Engineer: The target is a DUF4878 domain-containing protein from a Solirubrobacterales bacterium.

Target sequence: MFSSVDKAMADGDFAGACARFSSHQQATIVAGANRAGIKVTACAGALSTLIKRTGITRAQLAQTFGGGAAPKVQAVSVHGNQATVTYTTSTQGRKYTETDALVRESGQWKADRVVKRDPSG

Starting binder sequence: FEGLSPAERRSAEESVRLTERYKRLSLAAIQARMREVQAGPGTPAAERELDVLIRLLISNIFGTDRFLP

Folding the sequences together gives this model.
């Protein structure tokens, strides 16, 4: 489920968060970490090291990424091993629309990149 | 912001405003502001500001929109 990245982050389960990402998205995160002087080879290490270095507590992590309602999927388009998903936040009248690109790797759909985000009220 | 209480609308609008304000900050400036807010009282407004700053920090460093607020 798309909200499961936020849940994993909220729980401090960085391996779980990274497992939701395609190899491309994981590589992007590792490269970003290395550009910032965080010397890691894996996505989980990049996330955990950044959180540690910046002093973000477990309570803050849980607050920042936790407690949200599951997003409502509005559209799915599947073409082979590629897909797009468009979803909004919960139906509380607040409209943030995001379209994500997914790829299928090793028999599982992985989050690859954010295609578009449209914050509208 | 239909279906939200007035307080919820103000909170959502503030999060959008904070995101727009802070998205241009350097990494160092984001970290400095985070330290300032963390040192102050833990009000609901402070928590909202930290939520935005943390997501912007992570997104900035990793070069991805995945974690944007």
């Amino acid at each position: 489920m798309f909200s499961s990245v936020d849940k994993a982050m909220a729980d401090g389960d960085f391996a779980g968060a990274c497992a939701r990402f395609s190899s491309h998205q994981q590589a992007t995160i590792v490269a970003g970490a290395n550009r910032a002087g965080i010397k890691v080879t894996a996505c989980a290490g990049a996330l955990s090291t950044l959180i540690k270095r910046t002093g973000i507590t477990r309570a803050q992590l849980a607050q920042t990424f936790g407690g949200g309602a599951a997003p409502k999927v509005q559209a799915v388009s599947v073409h082979g091993n590629q897909a797009t998903v468009t979803y909004t936040t919960s139906t509380q009248g607040r409209k943030y629309t995001e379209t994500d690109a997914l790829v299928r790797e090793s028999g599982q759909w992985k989050a690859d990149r954010v295609v578009k985000r449209d914050p509208s009220g | 912001f239909e279906g939200l209480s007035p307080a919820e609308r103000r909170s959502a609008e503030e999060s959008v405003r904070l995101t727009e304000r802070y998205k241009r900050l350097s990494l160092a400036a984001i970290q400095a502001r985070m330290r300032e807010v963390q040192a102050g009282p833990g009000t609901p407004a402070a928590e909202r500001e930290l939520d935005v700053l943390i997501r912007l920090l992570i997104s900035n460093i990793f070069g991805t929109d995945r974690f944007l607020p």

Analyst: Every structure and binding outcome here is predicted from computed models of the complex, not measured.

Engineer: Tell me what A12->L, in the binder's first helix, does to affinity.

Analyst: Leaves it about unchanged, as predicted. Alanine rests against target R94, while leucine only grazes R94, P119 and S120, so the added bulk seems to find no snug fit. The starting design remains the baseline.

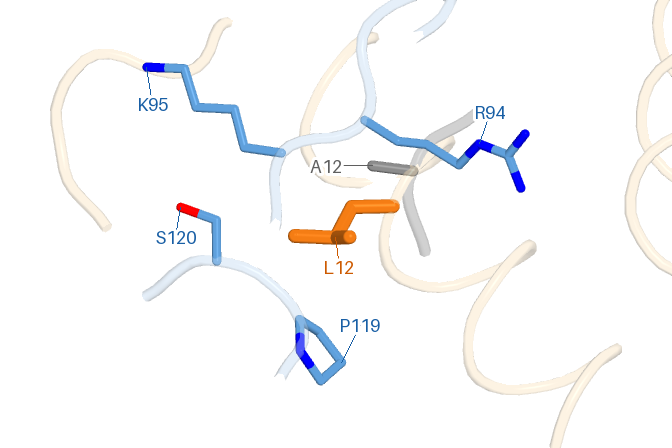
A12->L near target R94, P119 and S120, with the old side chain gray, the new one orange and target residues blue. The close-ups each come from a single predicted structure, whose polar contacts are dashed; the discussion ignores those that don't recur across predictions.

Engineer: Give a verdict on R66->K, in the binder's tail: tighter, looser, or same?

Analyst: About the same in the model, so the baseline stays. Both residues touch target F21 and form a salt bridge with D100. Lysine trades a hydrogen bond to Q25 for one to Y87 and also pairs with E98. Either positive side chain appears to suit this acidic patch.

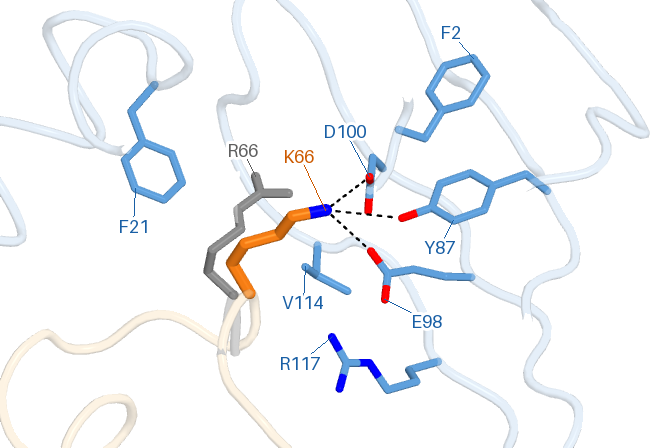
R66->K with target F21, Y87, E98 and D100.

Engineer: Is the design with S15->W in helix 1 and L57->F in helix 3 going to bind worse?

Analyst: No, it is predicted to bind better and becomes the baseline. Serine hardly reaches target R94, whereas tryptophan lies against T91, Q92 and R94. Phenylalanine keeps leucine's contact with target T54 and adds L50. Both rings plausibly bury more surface, but their contributions can't be separated.

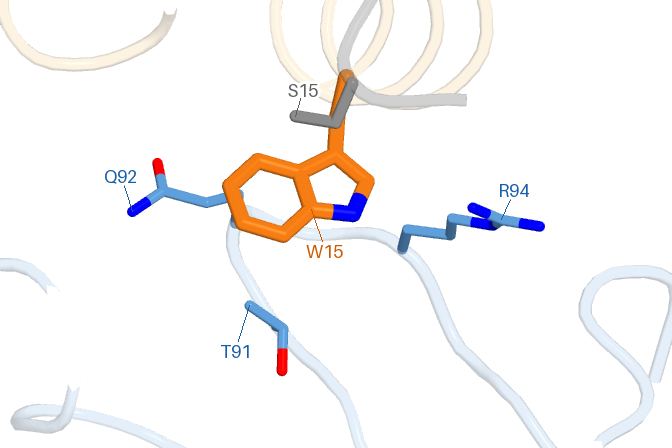
S15->W with target T91, Q92 and R94.

Engineer: What does L4->Y, near the binder's N-terminus, do to affinity?

Analyst: The prediction barely moves, and the baseline holds. Leucine skims target G93; tyrosine leans on K95 and hydrogen-bonds to its backbone. Binder P69 loses its backbone bond to target R117, perhaps cancelling the gain.

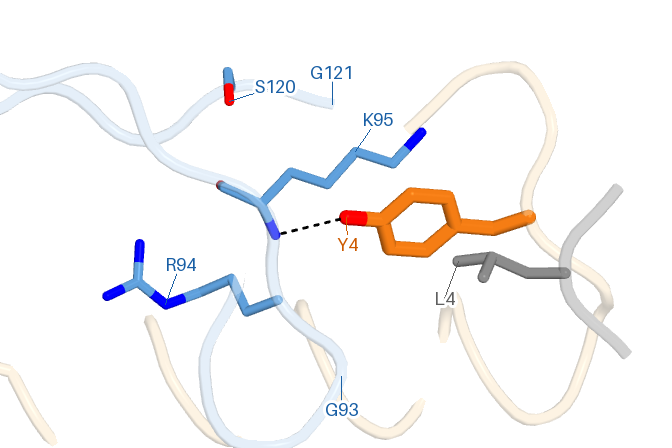
L4->Y with target G93, R94 and K95.

Engineer: Your verdict on F62->P, in helix 3, with R66->Q?

Analyst: Far looser by prediction, with no reliable placement of the binder. F62 had been nestled among target I29, A33, A46, L47 and L50. Proline removes that ring and tends to disrupt helices, while glutamine gives up the charge that paired with target D100. Either could be responsible.

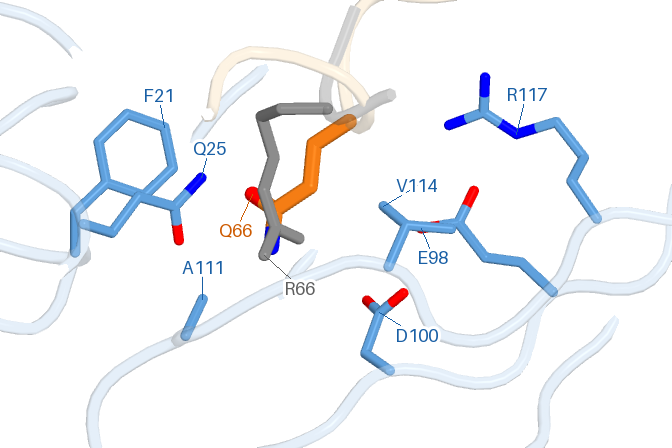
R66->Q with target F21, Q25 and D100.

Engineer: Will Q38->E in helix 2, plus R48->N in helix 3, bind worse?

Analyst: Yes, much worse, the model says. Position 38 goes from brushing target T54, G55 and I56 to brushing Q60, and position 48 has no lasting contact either way. Those contacts explain little. Elsewhere, binder R55 comes near the like-charged target R117, and binder W15 loses target T91, which may contribute.

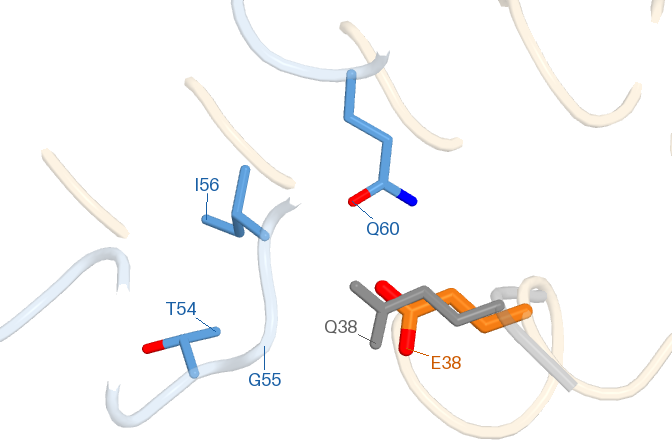
Q38->E with target T54, G55, I56 and Q60.

Engineer: Tell me what L4->I and the tail mutation F67->V do.

Analyst: They lower predicted affinity sharply, leaving no dependable binding arrangement. L4 was marginal, but F67 sat among target M9, F21, L47 and F65. Valine is probably too short to fill that hydrophobic pocket, though the mutation isn't tested alone.

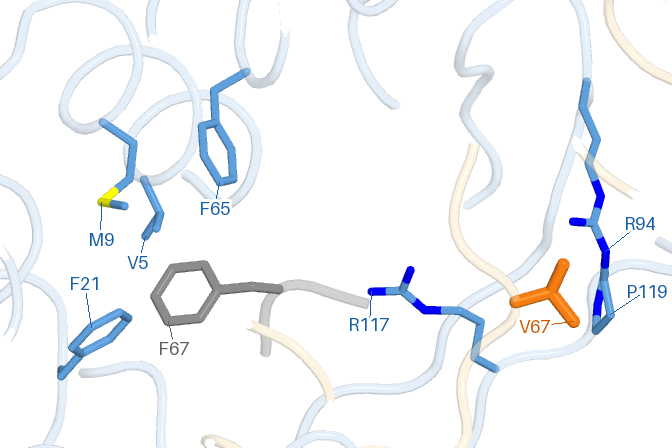
F67->V laid onto the earlier design's pose, with target M9, F21 and F65.

Engineer: E2->L, at the N-terminus, with F67->W: tighter, looser, or same?

Analyst: Tighter, as modelled, and this is the new baseline. Position 2 holds no steady contact before or after. Tryptophan keeps target F65 and hydrogen-bonds to D6, which phenylalanine's ring cannot do. The binder also shifts: its F62 takes over target M9, F21 and L47, and its L27 meets target R35 and A36. The gain may come from this whole rearrangement.

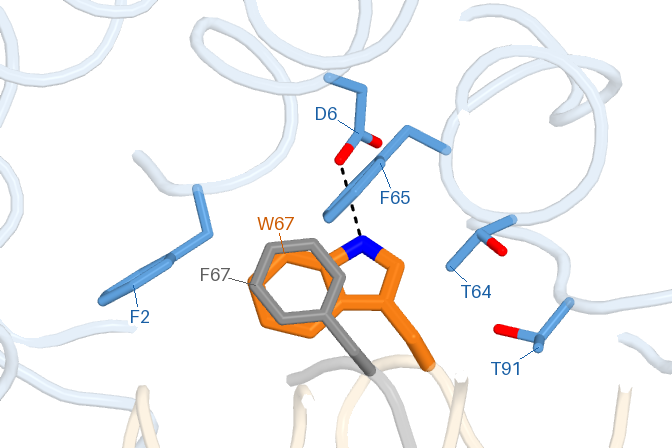
F67->W with target F2, D6 and F65, the old binder laid onto the new pose.

Engineer: Does F62->D with L68->E, in the tail, bind worse?

Analyst: Yes, far worse in the prediction, which finds no convincing pose. Aspartate would put a charge among target M9, F21, I29 and L47, likely a costly burial. L68 bonded to target R117 through its backbone, so glutamate's share is unclear.

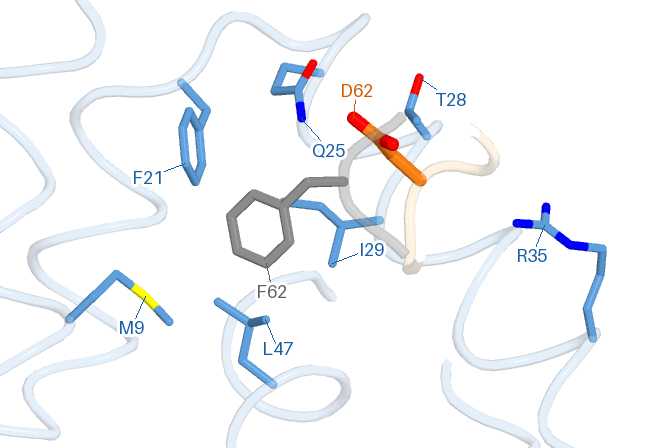
F62->D laid onto the earlier design's pose, with target M9, F21, I29 and L47.

Engineer: What does W15->N do to affinity?

Analyst: Raises it, by prediction, so the baseline now carries N15. Since the shift, tryptophan has touched only target Q92, and asparagine does likewise. Binder L2 gains a backbone-to-backbone hydrogen bond with target G93. A small polar residue may now suit this polar edge better than a large ring.

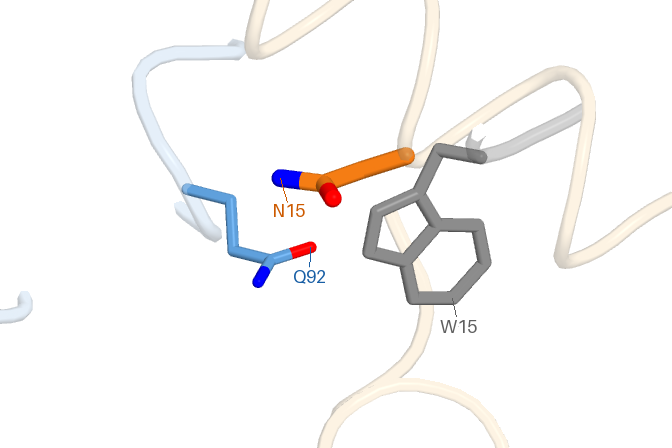
W15->N beside target Q92.

Engineer: Give a verdict on D51->E with I61->F, both in helix 3.

Analyst: Looser in the model. Glutamate keeps the hydrogen bond to target Q63 but loses the one to Q92. Phenylalanine keeps target L50 but leaves I29 and G32 for A36 and I38. The binder shifts and loses its N-terminal contacts with target G93 and R94, suggesting that one or both larger side chains fit poorly.

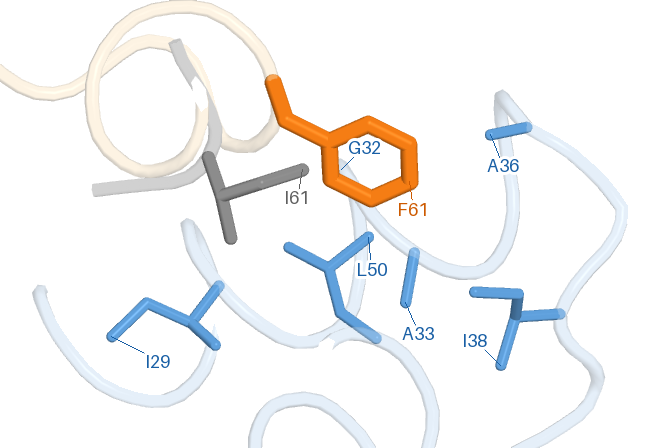
I61->F with target I29, G32, A36, I38 and L50.

Engineer: Is F62->G going to bind worse?

Analyst: Yes, the computed drop is large. The backbone bond to target Q25 survives, but the packing against M9, F21, I29 and L47 vanishes. This single mutation points to the ring as an anchor, although glycine may also loosen the helix.

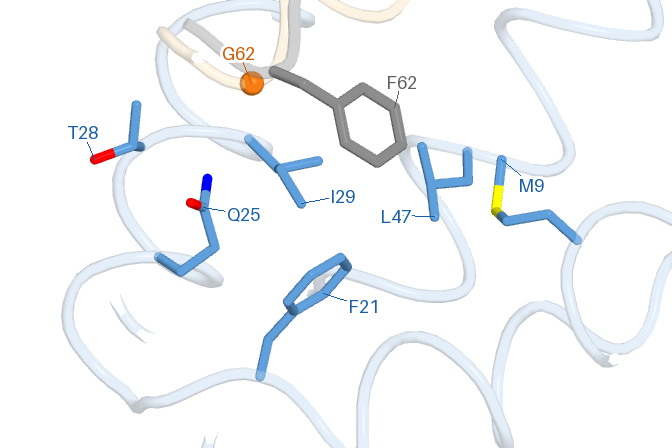
F62->G with target M9, F21, Q25, I29 and L47.

Engineer: Tell me what T64->N, just past helix 3, does.

Analyst: Leaves predicted affinity about level, so it isn't kept. Asparagine settles against target V114, which threonine only skims, but binder L2 loses its bond to target G93 and binder W67 loses target F2. The changes may offset each other.

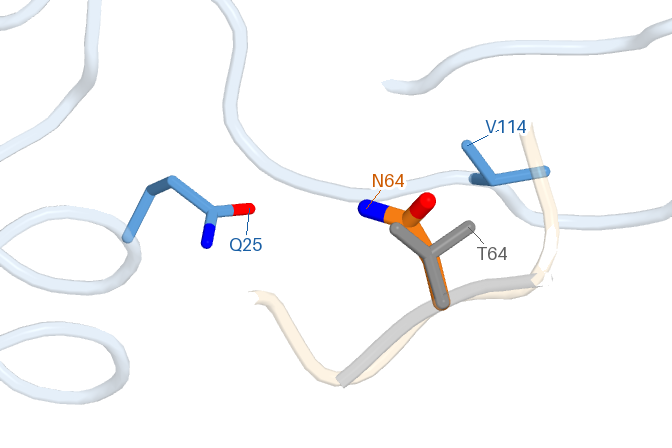
T64->N with target Q25 and V114.

Engineer: And F62->N: tighter, looser, or same?

Analyst: Looser, as predicted. Asparagine keeps target I29 and adds a side-chain hydrogen bond to Q25, but gives up M9, F21 and L47. That may explain why it suffers less than glycine yet can't replace the ring.

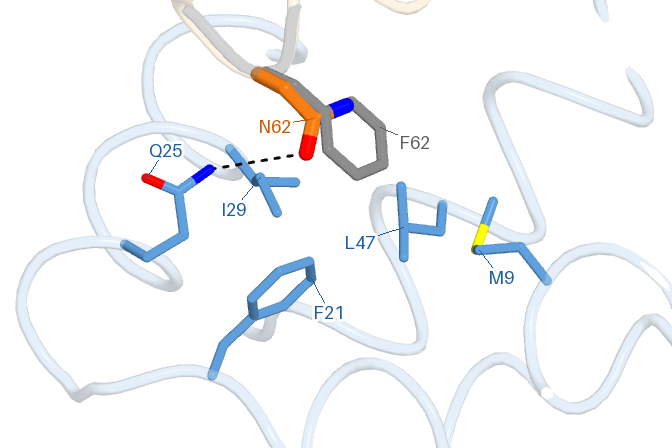
F62->N with target M9, F21, Q25, I29 and L47.

Engineer: Will F1->D, at the binder's very tip, bind worse?

Analyst: No, about equally in the model, and the baseline stands. Phenylalanine lies against target R94, while aspartate just grazes K95. Binder V16 picks up R94 instead, so this ring seems dispensable.

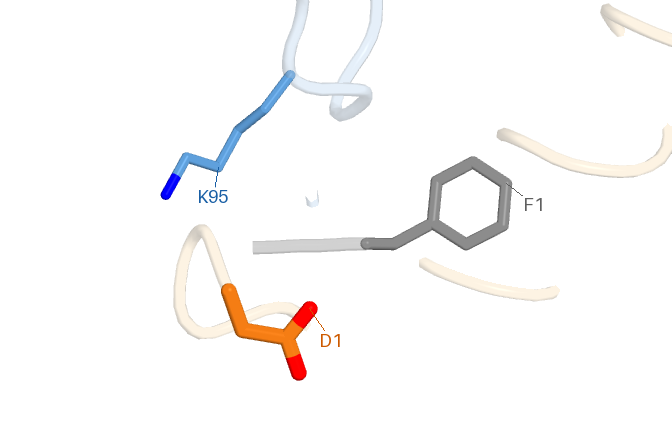
F1->D near target K95, the old binder laid onto the new pose.

Engineer: What do Q38->M and I61->L do to affinity?

Analyst: Lower it greatly, by prediction. Methionine touches target G55 but cannot make glutamine's hydrogen bond to the T54 backbone. Leucine keeps isoleucine's neighbors, target I29, G32 and L50, yet binder L27 and N60 lose contacts with target R35. Either the missing bond or the altered branching could unsettle the fit.

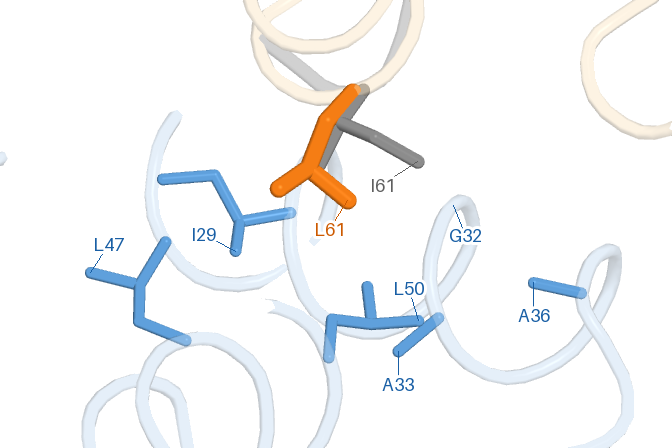
I61->L with target I29, G32 and L50.

Engineer: Your verdict on D51->H with G63->A, at the end of helix 3?

Analyst: Much looser, as computed. Histidine replaces aspartate's hydrogen bonds to target Q63 and Q92 with one to the T64 backbone, though it still touches Q92. Alanine, like glycine, hardly meets the target, but could restrict the backbone's turn into the tail. The binder shifts, and neither mutation can be singled out.

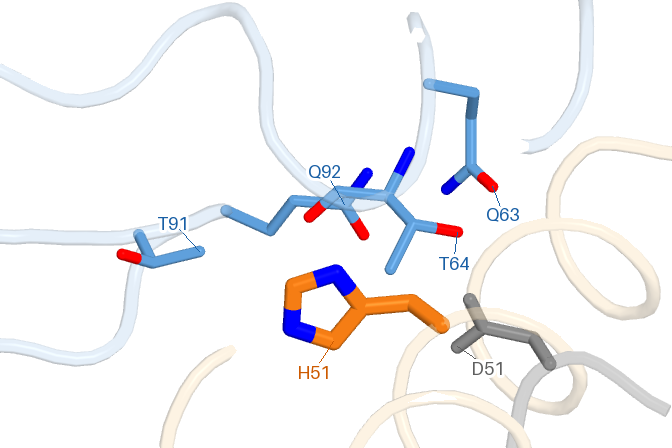
D51->H with target Q63, T64 and Q92.

Engineer: Which design is best overall?

Analyst: The one carrying E2->L, S15->N, L57->F and F67->W. It is predicted to bind far better than the start, with a confidently modelled interface.

Final binder sequence: FLGLSPAERRSAEENVRLTERYKRLSLAAIQARMREVQAGPGTPAAERELDVLIRLFISNIFGTDRWLP

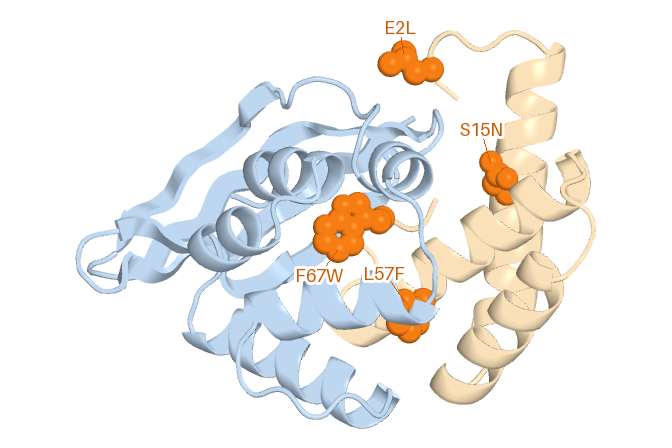
The whole final complex, with the target pale blue, the binder pale orange and side chains that differ from the start as orange spheres.

Engineer: What does this target want from a binder?

Analyst: The predictions favor a hydrophobic core supplied by helix 3 and the tail. The clearest case is binder F62, a large ring against target M9, F21, I29 and L47. Around it, they favor binder F57 and I61 on target L50, and W67 against target F65 and D6, though that evidence comes from paired mutations.

At the rim, the favored design has a small polar residue at binder 15, Q38 bonding to the target's T54 backbone, D51 bonding to target Q63 and Q92, and a positive residue at binder 66, beside target D6 and E98. Binder positions 1, 4, 12 and 64 tolerate the substitutions tried.

The predictions argue against small or polar residues at 62 and, less directly, against shrinking 67 or altering 38, 51 and 61. They also show that an added contact is no guarantee of improvement, since the binder may lose another elsewhere.